Editing a minibinder against an archaeal HIT family protein

Target, an archaeal HIT family protein: MQDCIFCRIVKGEIPCHMVYEDRYIIAFLDINPMTEGHTLVVSKEHIESFSDTSSYIATNIAESSVKIAGALKKALKPEGFNYFINEGKVAGQLVMHLHMHVVPRYGDDDVKFEAGSKVELDEEEMKAIAERISKEI

Starting binder, 87 residues: GRLRFDPDQVRRAEALRREYKANGFTDEFYDRLSALLADIDRDAVDHARRAKAATDPAERRRLLADAQADWILFQRVTGLYEDPLNQ

Modelled complex:
Amino acid sequence: MQDCIFCRIVKGEIPCHMVYEDRYIIAFLDINPMTEGHTLVVSKEHIESFSDTSSYIATNIAESSVKIAGALKKALKPEGFNYFINEGKVAGQLVMHLHMHVVPRYGDDDVKFEAGSKVELDEEEMKAIAERISKEI
Amino acid sequence: GRLRFDPDQVRRAEALRREYKANGFTDEFYDRLSALLADIDRDAVDHARRAKAATDPAERRRLLADAQADWILFQRVTGLYEDPLNQ
């Protein structure tokens, strides 16, 4: 019963430039694109976080992004792609409806991001972190 | 038709952009940005719902145009926050 601007786009009640649709997702162009062909892959169901989605939706997002990237290669001939999902405030999520960005990259584009300071961990810390994570799977 | 943007929301967006340029990212900026996005979202949902219910074709067209304007402004406002790939 959640309702948002993306829900209305999914229902076809707000116009978009759709490029792909299946049972679980709709994909349409970002109207404030980072590069030509910047595409949003949006879950049809109102789900806020990727880490909370079902395996069906997660799998379909991945499969459709491959199809969309293939189409972008043919139509626009990018030199590469960035694929990302922002989850949570710290990671930059502003739209609280699950979506993946598919961003075509061109040799002359001006897209940049800054890497933060690297975290230094010794071998024992790395082993301990790996064990802690694997125990929760 | 010609799109009509909510002038108060446009002014808020412009103020937020100036604030970001002057002060960078702050919790206050994020909170105000999120609040503006929520207001635009609410208006878009309202306009789309009313358009679906409208019986007058001219009113329906106006409401759909308003929802489209809301969507465009929403996207512009999301661009004020620089995530790792929106630098």
């Amino acid at each position: 019963m959640q309702d948002c601007i993306f829900c209305r786009i999914v229902k076809g009640e707000i116009p978009c430039h759709m490029v792909y649709e299946d049972r679980y997702i709709i994909a349409f162009l970002d109207i404030n694109p980072m590069t030509e062909g910047h595409t949003l892959v949006v879950s049809k169901e109102h789900i806020e976080s990727f880490s909370d989605t079902s395996s069906y939706i997660a799998t379909n997002i991945a499969e459709s992004s491959v199809k969309i990237a293939g189409a972008l290669k043919k139509a626009l001939k990018p030199e590469g792609f960035n694929y990302f999902i922002n989850e949570g405030k710290v990671a930059g999520q502003l739209v609280m409806h699950l979506h993946m960005h598919v961003v075509p990259r061109y040799g002359d584009d001006d897209v940049k991001f800054e890497a933060g300071s690297k975290v230094e961990l010794d071998e024992e810390e790395m082993k301990a972190i790996a064990e802690r994570i694997s125990k929760e799977i | 038709g010609r799109l009509r943007f909510d002038p108060d929301q446009v002014r808020r967006a412009e103020a937020l952009r100036r604030e970001y340029k002057a002060n960078g990212f702050t919790d206050e900026f994020y909170d105000r940005l999120s609040a503006l996005l929520a207001d635009i979202d609410r208006d878009a949902v309202d306009h789309a719902r009313r358009a679906k219910a409208a019986t007058d074709p001219a009113e329906r067209r106006r409401l759909l145009a308003d929802a489209q304007a809301d969507w465009i402004l929403f996207q512009r406002v999301t661009g004020l926050y620089e995530d790792p790939l929106n630098q």

The binder's second and third helices lie across a largely hydrophobic site. On the target, helical I5, F6 and I9 adjoin loop residues I14, P15 and I31, with charged R8 and E13 alongside. The site continues over K89, L94 and V95 to F113, which meets the binder's tail. All structures and effects described here are model predictions, untested by experiment.

The first step changes D to F at binder position 83, a tail residue with no steady target contact. With this edit, the binder is predicted to bind less avidly. No reliable pose emerges, so contacts cannot explain the result, and the starting design remains the current lead.

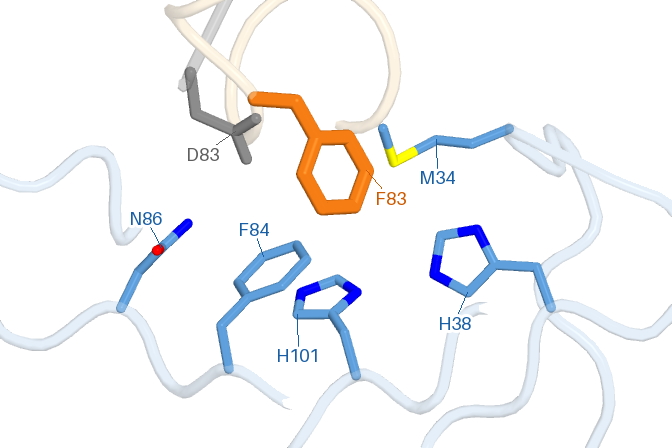
D to F at position 83, with the old side chain gray, the new one orange, and target residues including M34 and F84 blue. Dashes in these pictures mark polar contacts in a single prediction; some don't hold up in repeat predictions, and the text doesn't count them.

The next step changes L to Y at position 37, in helix 2, where leucine packs against target L94. Predicted binding after the edit is tentatively unchanged. Tyrosine also reaches target V95, but binder Y30 loses L94, perhaps an even trade. The edit is not kept.

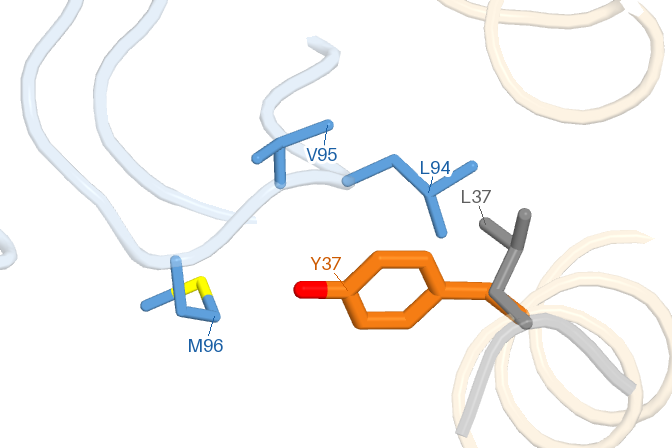
L to Y at position 37, with target L94, V95 and M96.

Tail residue L85 rests on target F113. Changing L to I at position 85 is expected to make little difference to binding. Isoleucine keeps F113 and adds target F84, while binder W71 loses target I31. The similar side chains seem interchangeable here, and leucine stays.

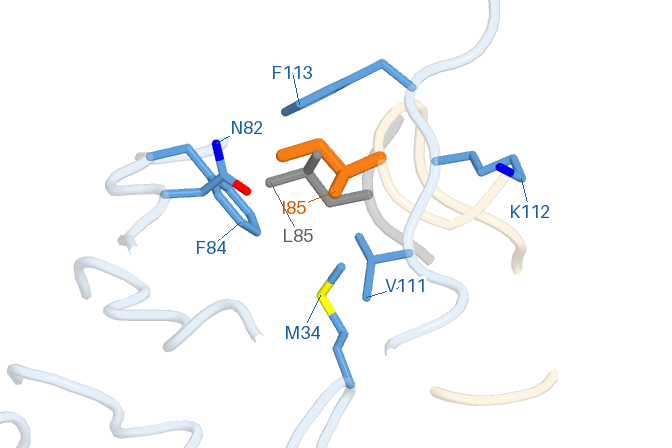
L to I at position 85, with target residues including F84 and F113.

In helix 3, W71 touches target I5, F6, I9, I14, F28 and I31. With W to L at position 71, the binder is predicted to bind far more avidly. Leucine keeps the isoleucines and gives up the aromatics. Elsewhere, binder T78 gains target V95 and binder E82 hydrogen-bonds to the backbone of target L94 and V95, although binder Y30 and Q75 lose hydrogen bonds. The smaller side chain may let the helix seat better. This becomes the current lead.

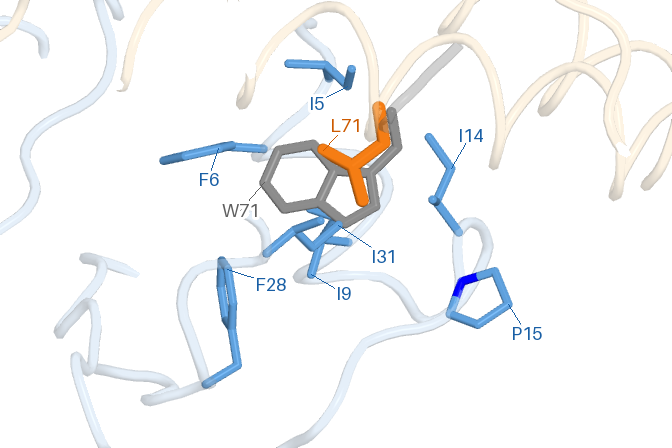
W to L at position 71, with target residues including I5, I9, I14 and I31.

Binder D27, in helix 2, forms a salt bridge with target K89. After D to F at position 27, predicted binding is greatly reduced. The ring packs against the lysine and binder D31 takes over the bridge, but the new contacts of binder T78 and E82 disappear. Aspartate may help hold this end in register, and it stays.

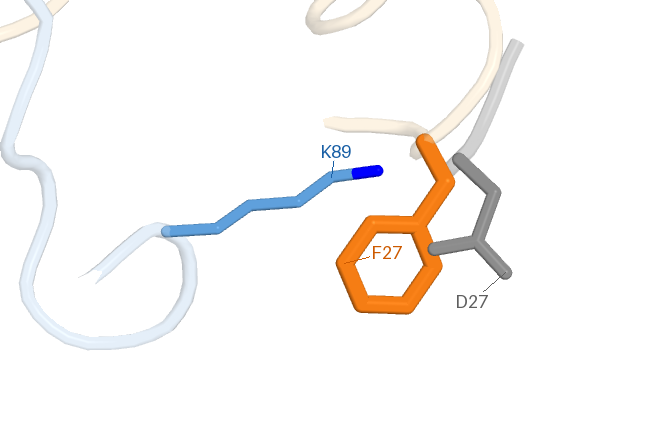
D to F at position 27, with target K89.

The next step combines L to V at position 33, A to T at 48 and R to A at 76. The old residues respectively pack on target L94, pack on R8 and I14, and graze N32. Together the edits are expected to weaken binding. Valine retains L94, threonine meets target E13 and I14, and alanine still grazes N32. These contacts identify no culprit, and the set is dropped.

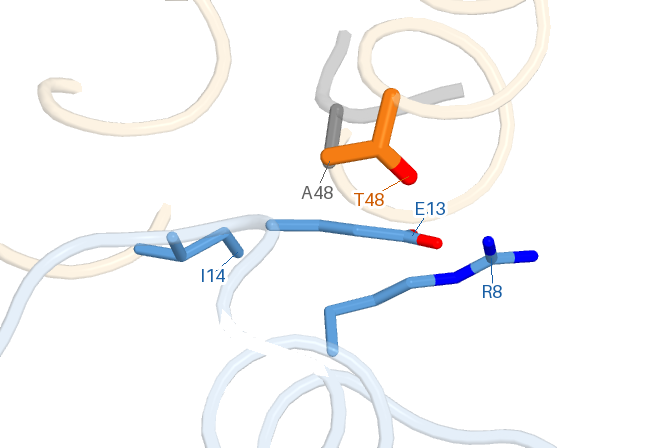
A to T at position 48, with target R8, E13 and I14.

Another step joins A to T at position 48, R to D at 49 and D to F at 83. Beforehand, A48 packs on target R8 and I14, R49 sits near the like-charged R8, and D83 brushes target F84, N86 and F113. With these edits, the binder is predicted to bind more avidly. T48 hydrogen-bonds to R8, D49 forms a salt bridge with it, and F83 packs on target M34, F84 and F113, though binder E82 loses its bonds to the target's L94 and V95 backbone. Turning repulsion into attraction plausibly helps, but no edit is isolated, and both T48 and F83 fared worse in other settings. All three enter the current lead.

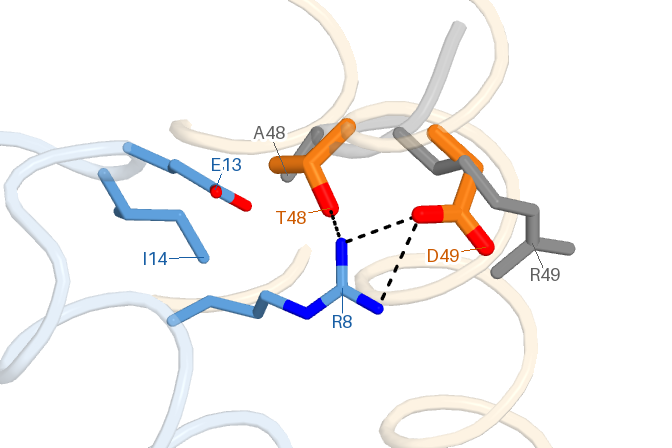
A to T at position 48 and R to D at 49, with target R8, E13 and I14.

Binder Y30 packs on target K89, while L37 now only skims target L94. After Y to L at position 30 and L to R at 37, predicted binding is greatly reduced, with no dependable pose. Losing the ring or placing a charge beside hydrophobic L94 could each be responsible. Neither edit is kept.

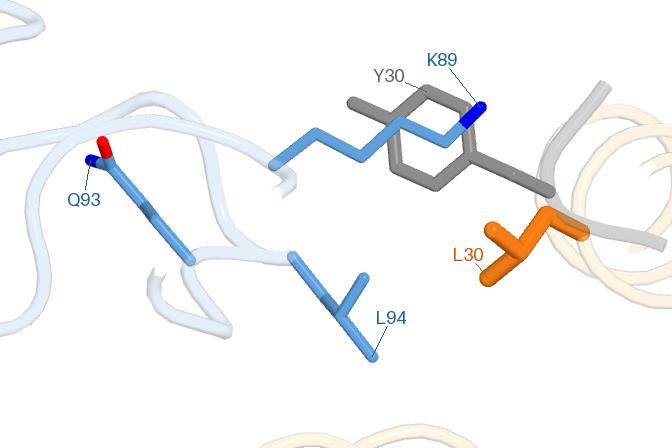
Y to L at position 30, with target K89, Q93 and L94.

Changing L to F at position 37 alone alters that same light contact with target L94. This is expected to make binding much worse, and the pose is again uncertain. Tyrosine was tolerated in the starting design, so any crowding by a ring would have to depend on the surroundings. Leucine stays.

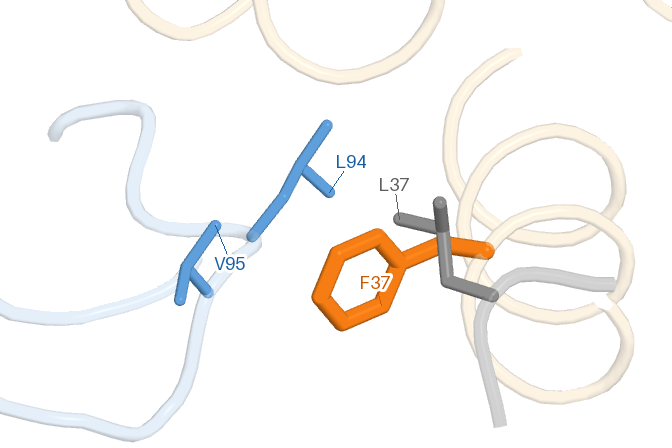
L to F at position 37, with target L94 and V95.

In helix 3, D70 and R76 lightly touch target I5 and N32, respectively. With D to W at position 70 and R to L at 76, the binder is predicted to bind far less avidly. No trustworthy pose shows why replacing these peripheral charges with hydrophobic groups hurts. The pair is discarded.

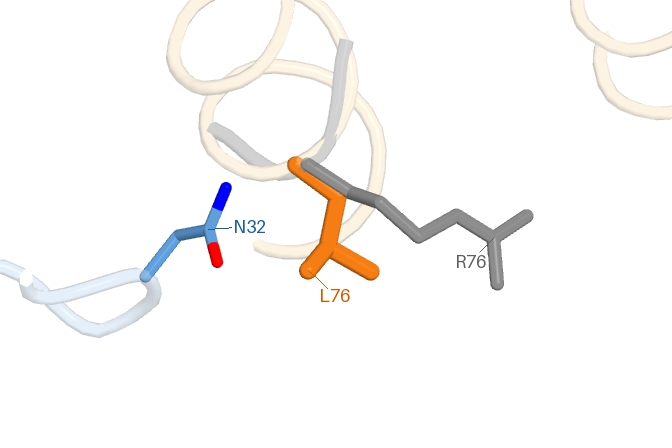
R to L at position 76, with target N32.

The next step changes D to E at position 27, L to I at 33 and F to T at 74. The old residues respectively pair with target K89, pack on L94, and cover I5 and V95. Predicted binding falls sharply. E27 and I33 keep their partners, but T74 loses V95 and binder D41 stops packing on I5. Losing the large ring is a plausible, unisolated cause. The current lead stands.

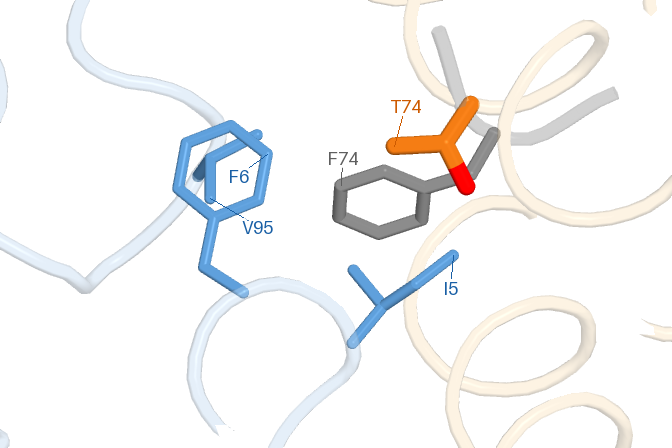
F to T at position 74, with target I5, F6 and V95.

Binder D49 pairs with target R8, while E82 packs on target L94 and hydrogen-bonds to target N86 and H99. Changing D to N at position 49 and E to Y at 82 is expected to weaken binding greatly. Asparagine offers R8 only a hydrogen bond, and tyrosine finds no steady partner. Either loss could matter, and both acids stay.

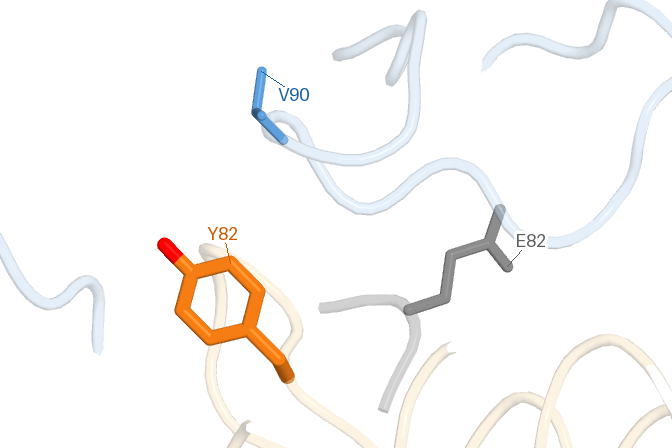
E to Y at position 82, with target V90 and the old binder laid onto the new pose.

Neither R17, in helix 1, nor A51, in helix 2, touches the target steadily. With R to E at position 17 and A to R at 51, the binder is predicted to bind more avidly. The new residues also lack steady contacts, but binder L64 and Q68 now pack on target P15. The effect seems indirect, and its source is unclear. This becomes the current lead.

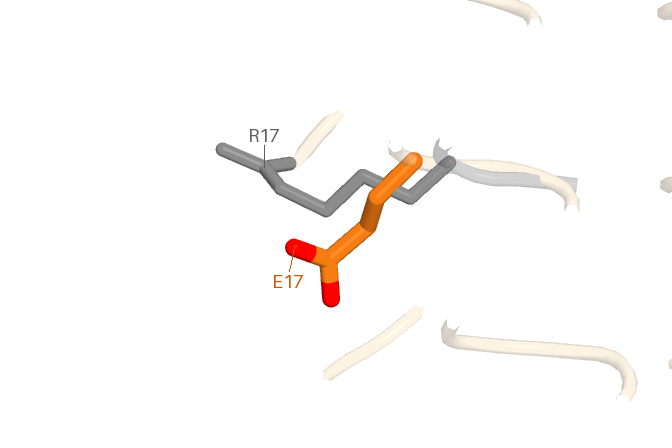
R to E at position 17, with no target residue close enough to draw.

Binder N86, in the tail, hydrogen-bonds to target E114 and packs against it. After N to S at position 86, predicted binding is tentatively unchanged. The shorter serine hardly reaches E114, suggesting that this contact contributes little. Asparagine is retained.

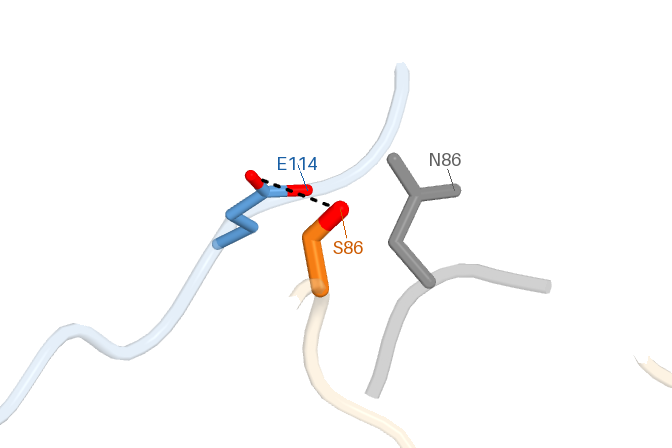
N to S at position 86, with target E114 and the old binder laid onto the new pose.

The next step changes D to Q at position 27, L to Q at 64 and T to I at 78, whose old residues contact target K89, P15 and V95, respectively. The set is expected to make binding much worse. Both glutamines make only glancing contact, while isoleucine keeps V95. Binder D31 again picks up K89. Losing D27's bridge or L64's packing may be to blame, and nothing is carried forward.

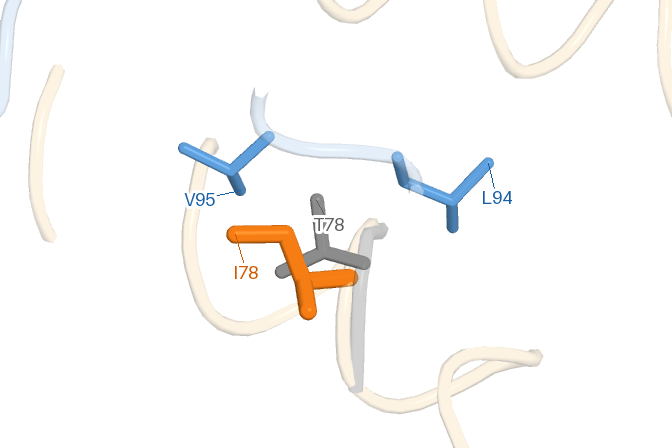
T to I at position 78, with target L94 and V95.

Binder T48 hydrogen-bonds to target R8 and packs on E13 and I14, while F83 rests on target M34 and F84. With T to A at position 48 and F to Y at 83, the binder is predicted to bind less avidly. Alanine scarcely meets R8 and E13. Tyrosine adds a hydrogen bond to target D30 and packing on H38 and H101, which may not repay threonine's loss or the burial of a hydroxyl. Both edits are dropped.

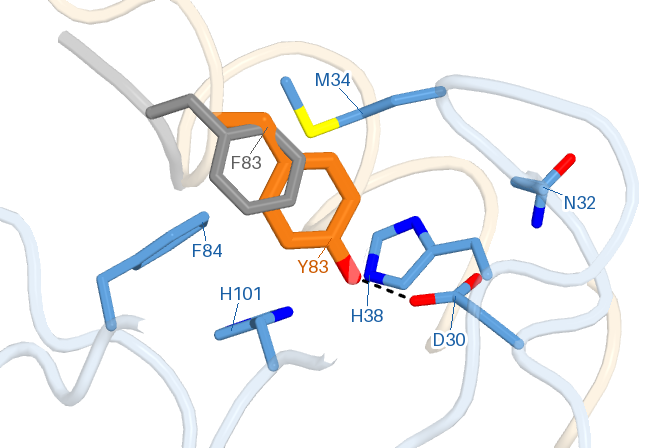
F to Y at position 83, with target residues including D30, M34, F84 and H101.

Changing D to P at position 49 and L to A at 85 alters the partners of target R8 and F113. Predicted binding is greatly reduced, with no reliable pose. Proline removes the charge and may distort helix 2, while alanine offers little hydrophobic surface. The current lead is unchanged.

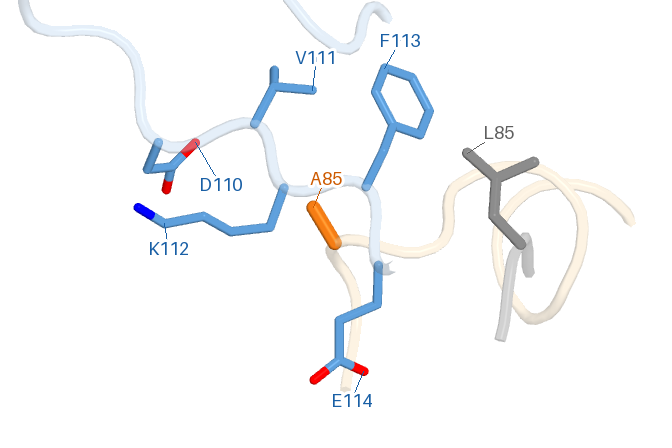
L to A at position 85, with target residues including F113 and the variant laid onto the earlier design's pose.

The best design carries E17, T48, D49, R51, L71 and F83. Its modelled interface is confident, and it is predicted to bind far better than the starting binder.

Final binder: GRLRFDPDQVRRAEALEREYKANGFTDEFYDRLSALLADIDRDAVDHTDRRKAATDPAERRRLLADAQADLILFQRVTGLYEFPLNQ

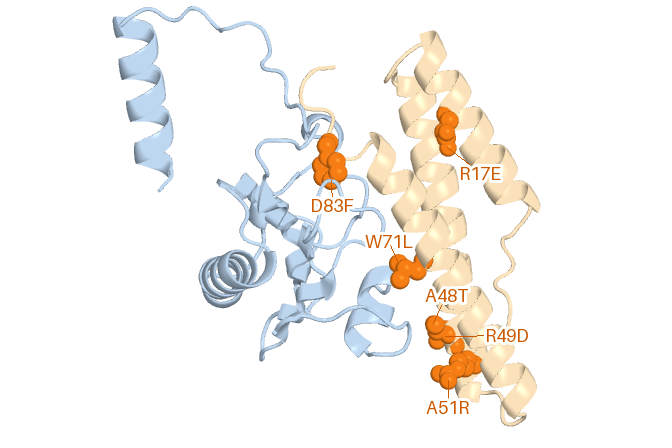
The final complex, with the target pale blue, the binder pale orange, and side chains that differ from the start as orange spheres.

The predictions favor a fitted hydrophobic center. The clearest evidence is for leucine over tryptophan at binder position 71, against target I5, I9 and I14. Around it, the favored design has F74 across target I5 and V95, L33 on L94, L64 on P15, F83 on M34 and F84, and an aliphatic residue at 85 on F113.

At the edges, the predictions favor aspartate at binder position 27 for target K89, a small hydrogen-bonding residue at 48 and an acid at 49 for target R8, and glutamate at 82 for target H99. Much of this rests on combined edits. They discourage a ring at 27, phenylalanine at 37 in the later setting, and, less certainly, a small residue at 74 or proline within helix 2. Extra contacts alone are a poor guide to predicted binding on this target.